# Redesigning a minibinder for Facklamia hominis Prp

The target is the ribosomal processing cysteine protease Prp from Facklamia hominis.

Target sequence: MIRIQIGLSSDQKQVRFIELKGHAEMADPGLDIVCAAVSSQIISLENSLDQLLSLETEVEIDDVHGGYLKLTIPHLDIKNRDHDIQLLCQHVILALTVTQESYPEYIQIKQVIA

Starting binder: SRARLERRALILFWALRSAVPPGSEDGRLIREAHFYFGQDRFPEAKEPLRRALPRLEKANTPASRILTPRVKSLLAIIDRIES

The two are predicted to dock like this:
């Protein structure tokens, strides 16, 4: 199972990070599909923030054990770009939610206060 | 930019390592590639991926058909980082 945590600001209006945990112990085609979908959605967010808004994100992985990725959206106090940043983040959250609805045994999404 | 290519490669390594069992031969090869990539040892990172690719192509399972284009994309990204 892939467990996703969406890190929110205290007022719950800003996405601060998306954290992905989990890996296969055995081969599972449903997990292959979910990992492909989730990685494409995360790449789309990272690429859109970089190319459309000139915002560099940070990616952390566990290169020893695997099965861990954290995408951190840096929060600059630039109010006129904050709307667009959060719109792109909410777009990806909706895409991940649709993936969870299609594959409920493979992916679980939880929102947490950062 | 090189930083963007590196971030994309890391996301693809996450996807591969999350989907492929770590105890499998392909899991070992992907882990080896990821180790060298993290050290900026790009030729050494490509070698285990090149060894995994024919194994995936020969297996021709639903899983290997999903993984094969991801490994090919990762090789292409590493080539671009080197250039």

Every structure and binding effect described here was computed, not measured.

## R4->E and P21->H

Following R4->E and P21->H, predicted binding fell sharply. In the binder's first helix, R4 had formed a salt bridge with target D50, while P21, in the next loop, had rested against target E25, M26 and A27. The variant could not be placed reliably. Glutamate might repel D50, but neither change was tested alone.

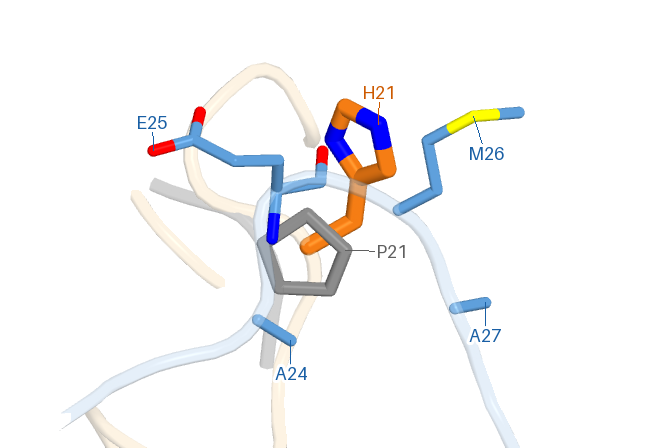
P21->H overlaid on the earlier pose near target A24 to A27, with the old side chain gray, the new one orange and target residues blue. Each close-up shows one of several predicted models, with close polar atoms joined by dashes; the text goes by what most predictions agree on, which may be fewer bonds.

## R4->P and I11->T

At a first look, R4->P with I11->T seemed to hurt modelled binding badly. Binder I11 had nestled into a largely hydrophobic patch including target I42, I43, V59 and L69, and no dependable arrangement emerged for the variant. Proline can disrupt a helix and threonine adds polarity, so either could have been responsible.

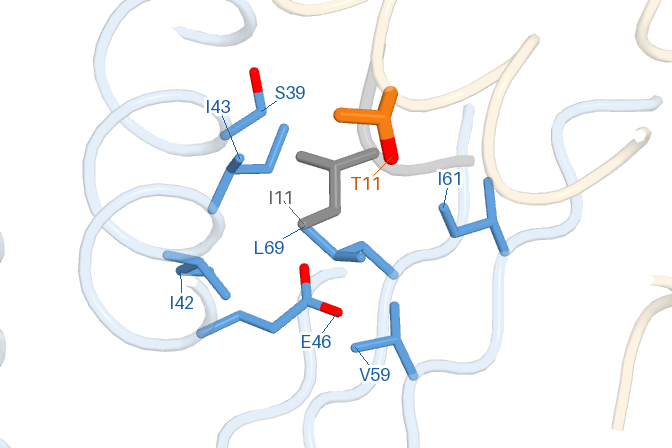
I11->T among target I42, I43, V59 and L69.

## R4->W and L10->F

Calculations indicated that R4->W with L10->F strongly disfavored complex formation, leaving the binder's position uncertain. Tryptophan could not replace the salt bridge to target D50, and phenylalanine may have been too bulky where L10 had met target V59 and I61.

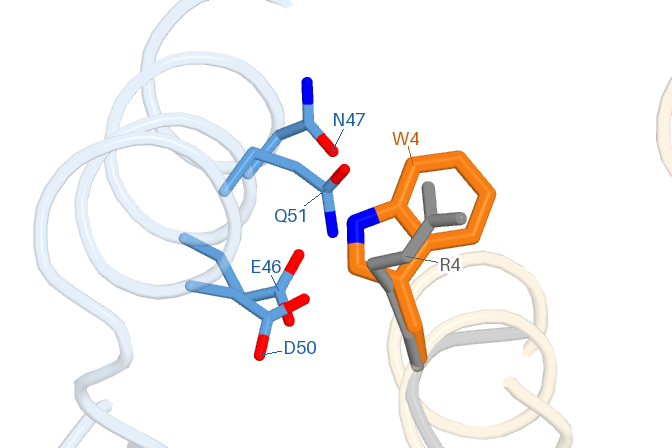
R4->W overlaid on the earlier pose near target E46, N47, D50 and Q51.

## R17->H

The outcome of R17->H was a loss of predicted binding. From the first helix, arginine had hydrogen-bonded to the backbone of target D63 and V64 and leaned on G66. Histidine instead made a backbone hydrogen bond with target H23, and was probably too short to hold the original loop.

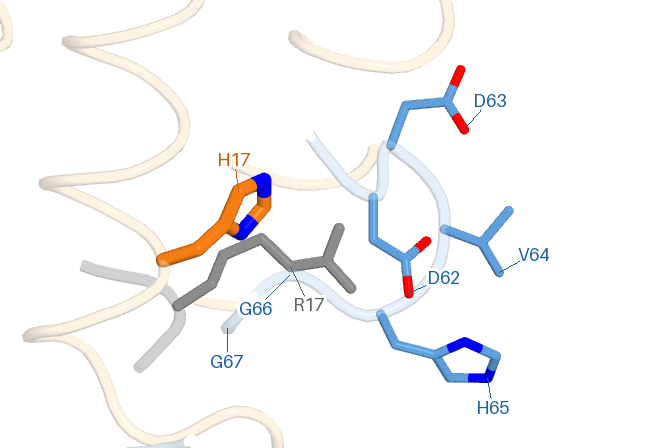
R17->H beside the target loop from D62 to G67.

## I66->F

Within the binder's fourth helix, I66->F decreased the computed affinity. Isoleucine had touched target D32 and I33; phenylalanine kept D32 but traded I33 for C35 and A36. Binder L12 also lost touch with target I43, suggesting that the ring nudged the first helix out of place.

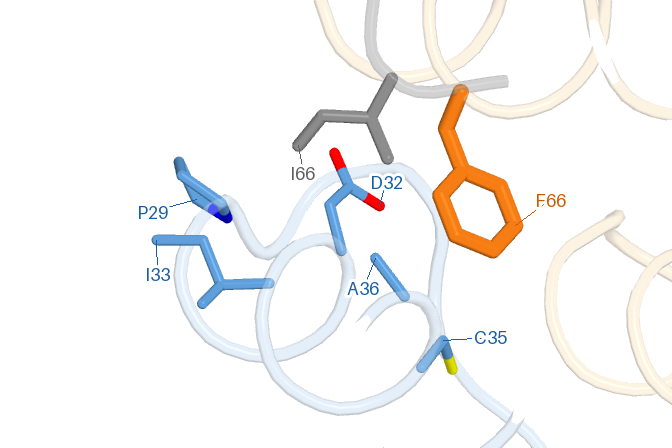
I66->F near target D32, I33, C35 and A36.

## G38->R and A52->L

The predicted effect of G38->R with A52->L was favorable, and this variant became the incumbent. In the second helix, G38 had made no lasting contact, whereas arginine formed a salt bridge with target D63. Binder H34 gained a hydrogen bond to that same aspartate.

Position 52, in the third helix, had no stable target contact before or after. The new charge pair was the likelier explanation, although leucine might have helped the fold.

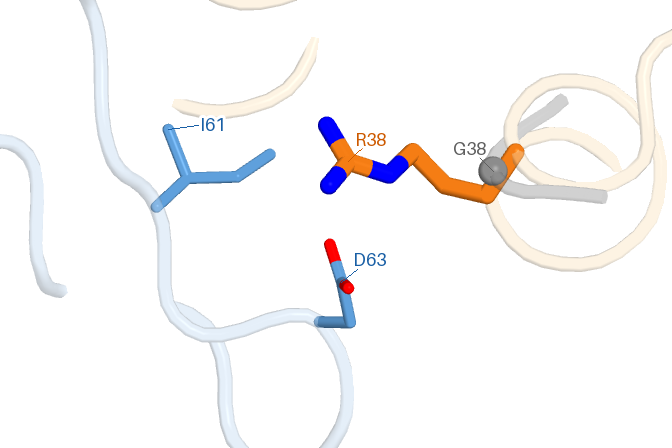
G38->R near target I61 and D63.

## R8->Y and L67->M

After R8->Y and L67->M, modelled binding was reduced. Tyrosine preserved the first helix's contact with target I43 but dropped arginine's hydrogen bond to N47. In the fourth helix, L67 had only grazed target D32, and methionine found no regular partner. The missing hydrogen bond was a plausible cause, though the changes were not separated.

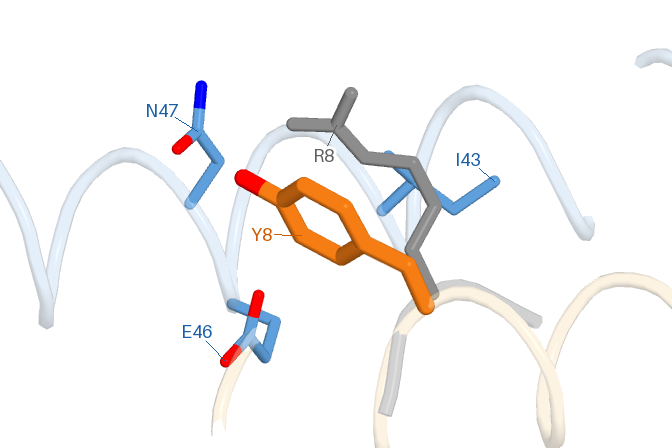
R8->Y beside target I43, E46 and N47.

## W14->F and R17->A

On a quick reading, W14->F with R17->A looked very damaging to predicted binding. Midway along the first helix, phenylalanine retained target L20, G67, Y68 and L69 but lost tryptophan's reach to I2, V38 and S39. Alanine gave up the hydrogen bonds to the backbone of target D63 and V64. Both losses may have mattered.

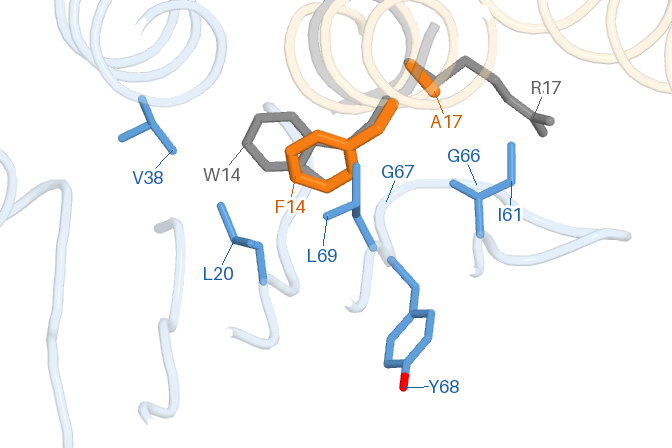
W14->F and R17->A near target L20, V38, I61 and G66 to L69.

## S18->K

The calculations showed S18->K strongly disfavoring the complex. Like serine, lysine at this first-helix position hydrogen-bonded to the backbone of target G22 and A24, and it added contacts with I2 and C35. Meanwhile, binder L10 lost target V59 and binder I11 lost target S39. The long, charged side chain probably fitted poorly and shifted the helix.

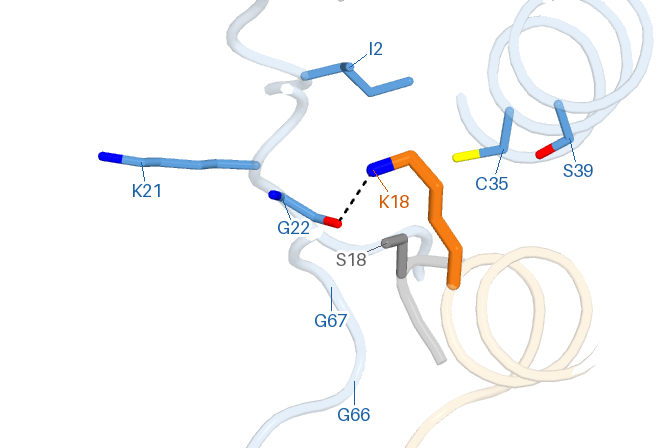
S18->K near target I2, G22, C35 and S39.

## I11->L

The result of I11->L was no real change in predicted binding, so the incumbent stayed. Leucine touched target E46 and L69, giving up S39, I42, I43 and V59. Binder W14 picked up target I42, and binder I66 picked up target A36, which may have compensated.

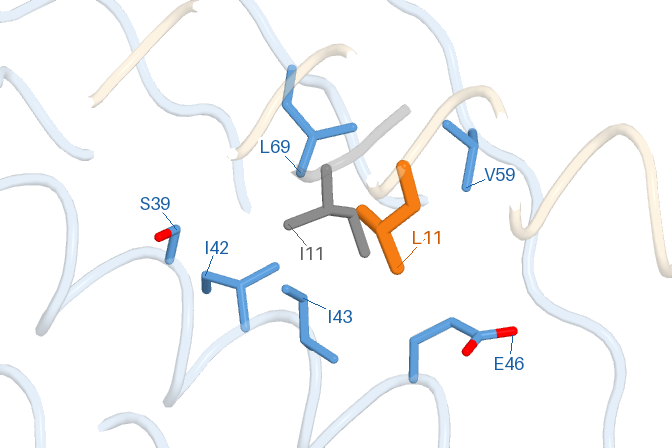
I11->L among target I42, I43, E46, V59 and L69.

## S18->Y

In the binder, S18->Y greatly decreased the expected affinity. Tyrosine kept the backbone-to-backbone bond with target A24, hydrogen-bonded to the backbone of M1, and pressed against I2, G22, H23 and C35. However, binder W14 lost target V38 and binder R17 lost target G66. As with lysine, extra contacts came with a worse prediction, suggesting room for only a small residue.

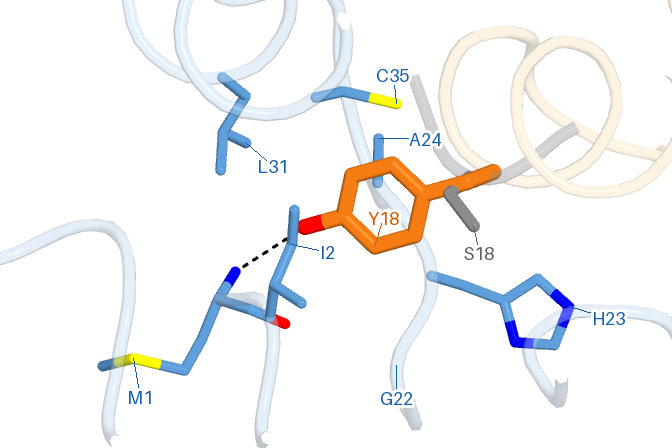
S18->Y near target M1, I2, G22, H23 and C35.

## I11->E

The computed effect of I11->E on binding was highly unfavorable, and no convincing complex formed. Isoleucine had covered target I42, I43, V59 and L69. Burying a carboxylate there, close to the target's own E46, would probably be costly, whereas nonpolar leucine had been tolerated.

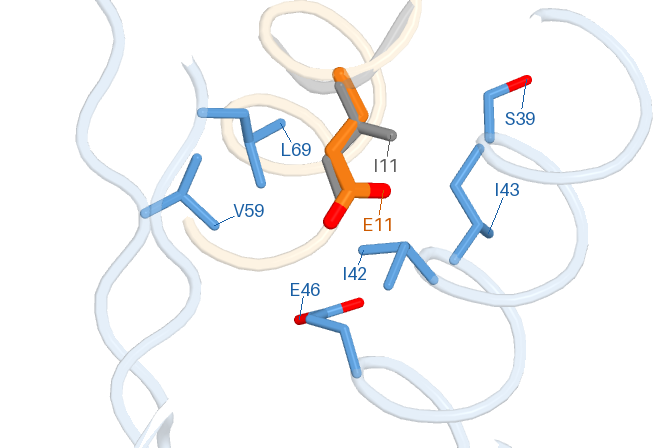
I11->E overlaid on the earlier pose near target I42, I43, E46, V59 and L69.

## L10->F and L12->D

Following L10->F and L12->D, predicted binding dropped steeply, with no trustworthy placement of the binder. These first-helix leucines had made nonpolar contacts, L10 with target V59 and I61, and L12 with target I43. Aspartate would suit I43 poorly, but phenylalanine at position 10 had also appeared in an earlier large loss and could have contributed.

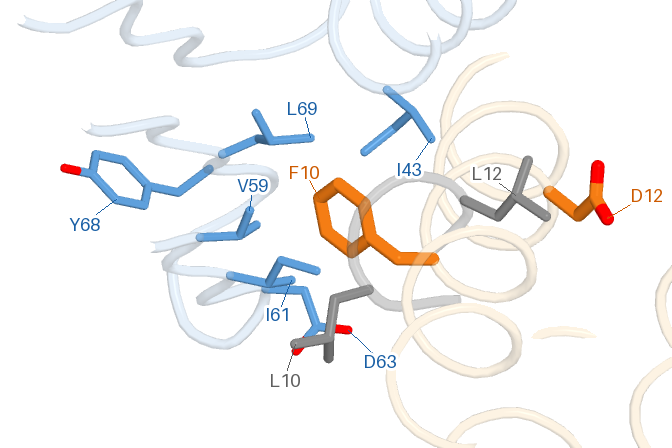
L10->F and L12->D near target I43, V59 and I61.

## L12->Y

At first pass, L12->Y seemed to help modelled binding, and it was carried forward. Tyrosine lay against target I43, as leucine had, perhaps covering it better with its broad ring. Nearby polar contacts rearranged: binder R4 gained a salt bridge with target E56, while binder R7 lost one with target E46 and gained a hydrogen bond to the backbone of T57.

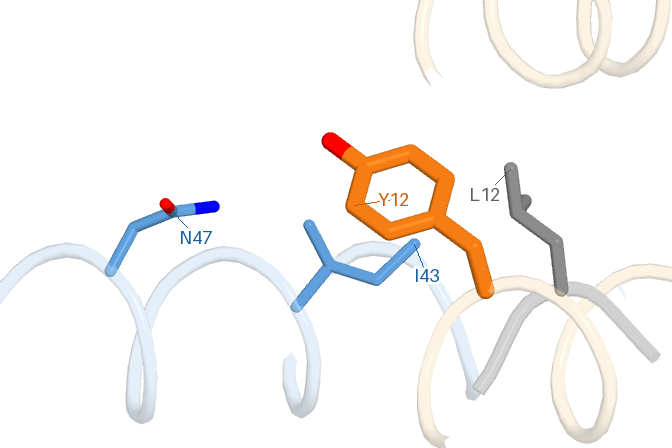
L12->Y beside target I43 and N47.

## W14->F and R38->G

Our calculations indicated that W14->F with R38->G heavily disfavored complex formation. Phenylalanine kept target L20, Y68 and L69 and touched G67, but lost S39 and I42. Restoring glycine removed the salt bridge to target D63, and binder H34 lost its hydrogen bond there too. With both sites altered together, neither could take the blame alone.

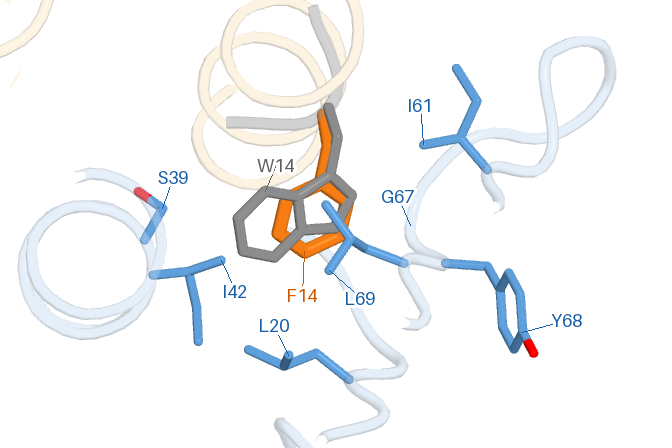
W14->F among target L20, S39, I42, Y68 and L69.

## I11->V and R70->H

The outcome of I11->V with R70->H was a gain in predicted binding, and both changes were kept. Valine retained target V59 and exchanged E46 for the nonpolar I43. In the fourth helix, histidine gave up arginine's hydrogen bonds to target S39 and the A36 backbone, but kept the one to S40 and nestled against S40 and I43.

Binder R8 also gained contacts with target E46, D50 and Q51. The smaller side chains may have let the helices settle better, though their separate contributions were unknown.

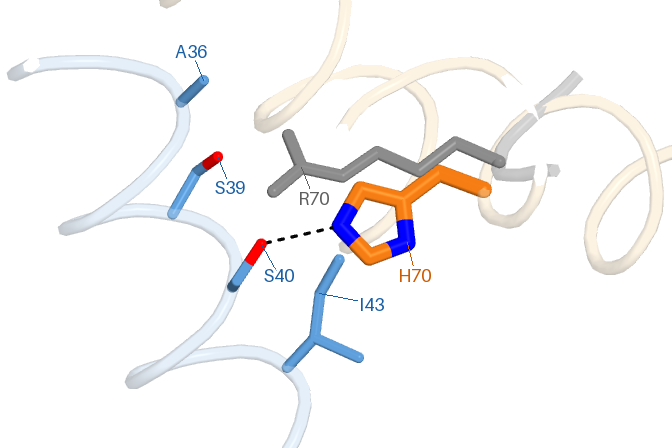
R70->H near target A36, S39, S40 and I43.

## The final design

That last variant was the best overall, with a confidently modelled interface and far better predicted binding than the start. It carried I11->V, L12->Y, G38->R, A52->L and R70->H.

Final binder: SRARLERRALVYFWALRSAVPPGSEDGRLIREAHFYFRQDRFPEAKEPLRRLLPRLEKANTPASRILTPHVKSLLAIIDRIES

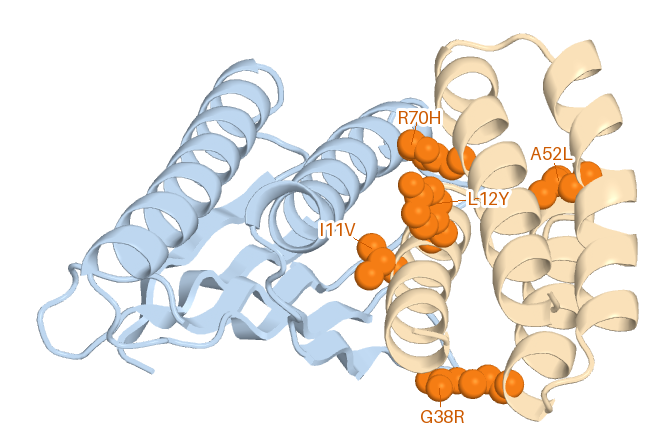
The whole final complex, with the target pale blue, the binder pale orange and side chains that differ from the start as orange spheres.

## What this target wants from a binder

The predictions favor a first helix with a hydrophobic center. Binder W14 lay against target L20, I42, I61, Y68 and L69, with L10 on I61. Position 11 suited an aliphatic residue, valine in the best design, and tyrosine at 12 covered target I43 while hydrogen-bonding to N47.

Around that center, they favor arginines facing the target's acidic surface. Binder R4, R7 and R8 shared target E46, D50 and E56, binder R17 held the backbone of target D63 and V64, and binder R38 joined H34 in engaging the D63 side chain. Elsewhere they favor modest sizes: serine at 18, isoleucine at 66 and, alongside V11, histidine at 70 facing target S40.

The clearest things to avoid, by these predictions, are glutamate at 11, histidine at 17, large residues at 18 and phenylalanine at 66. Replacing R4, R8, L10 or W14, or putting aspartate at 12, also looked risky, although those changes were only ever tried in pairs.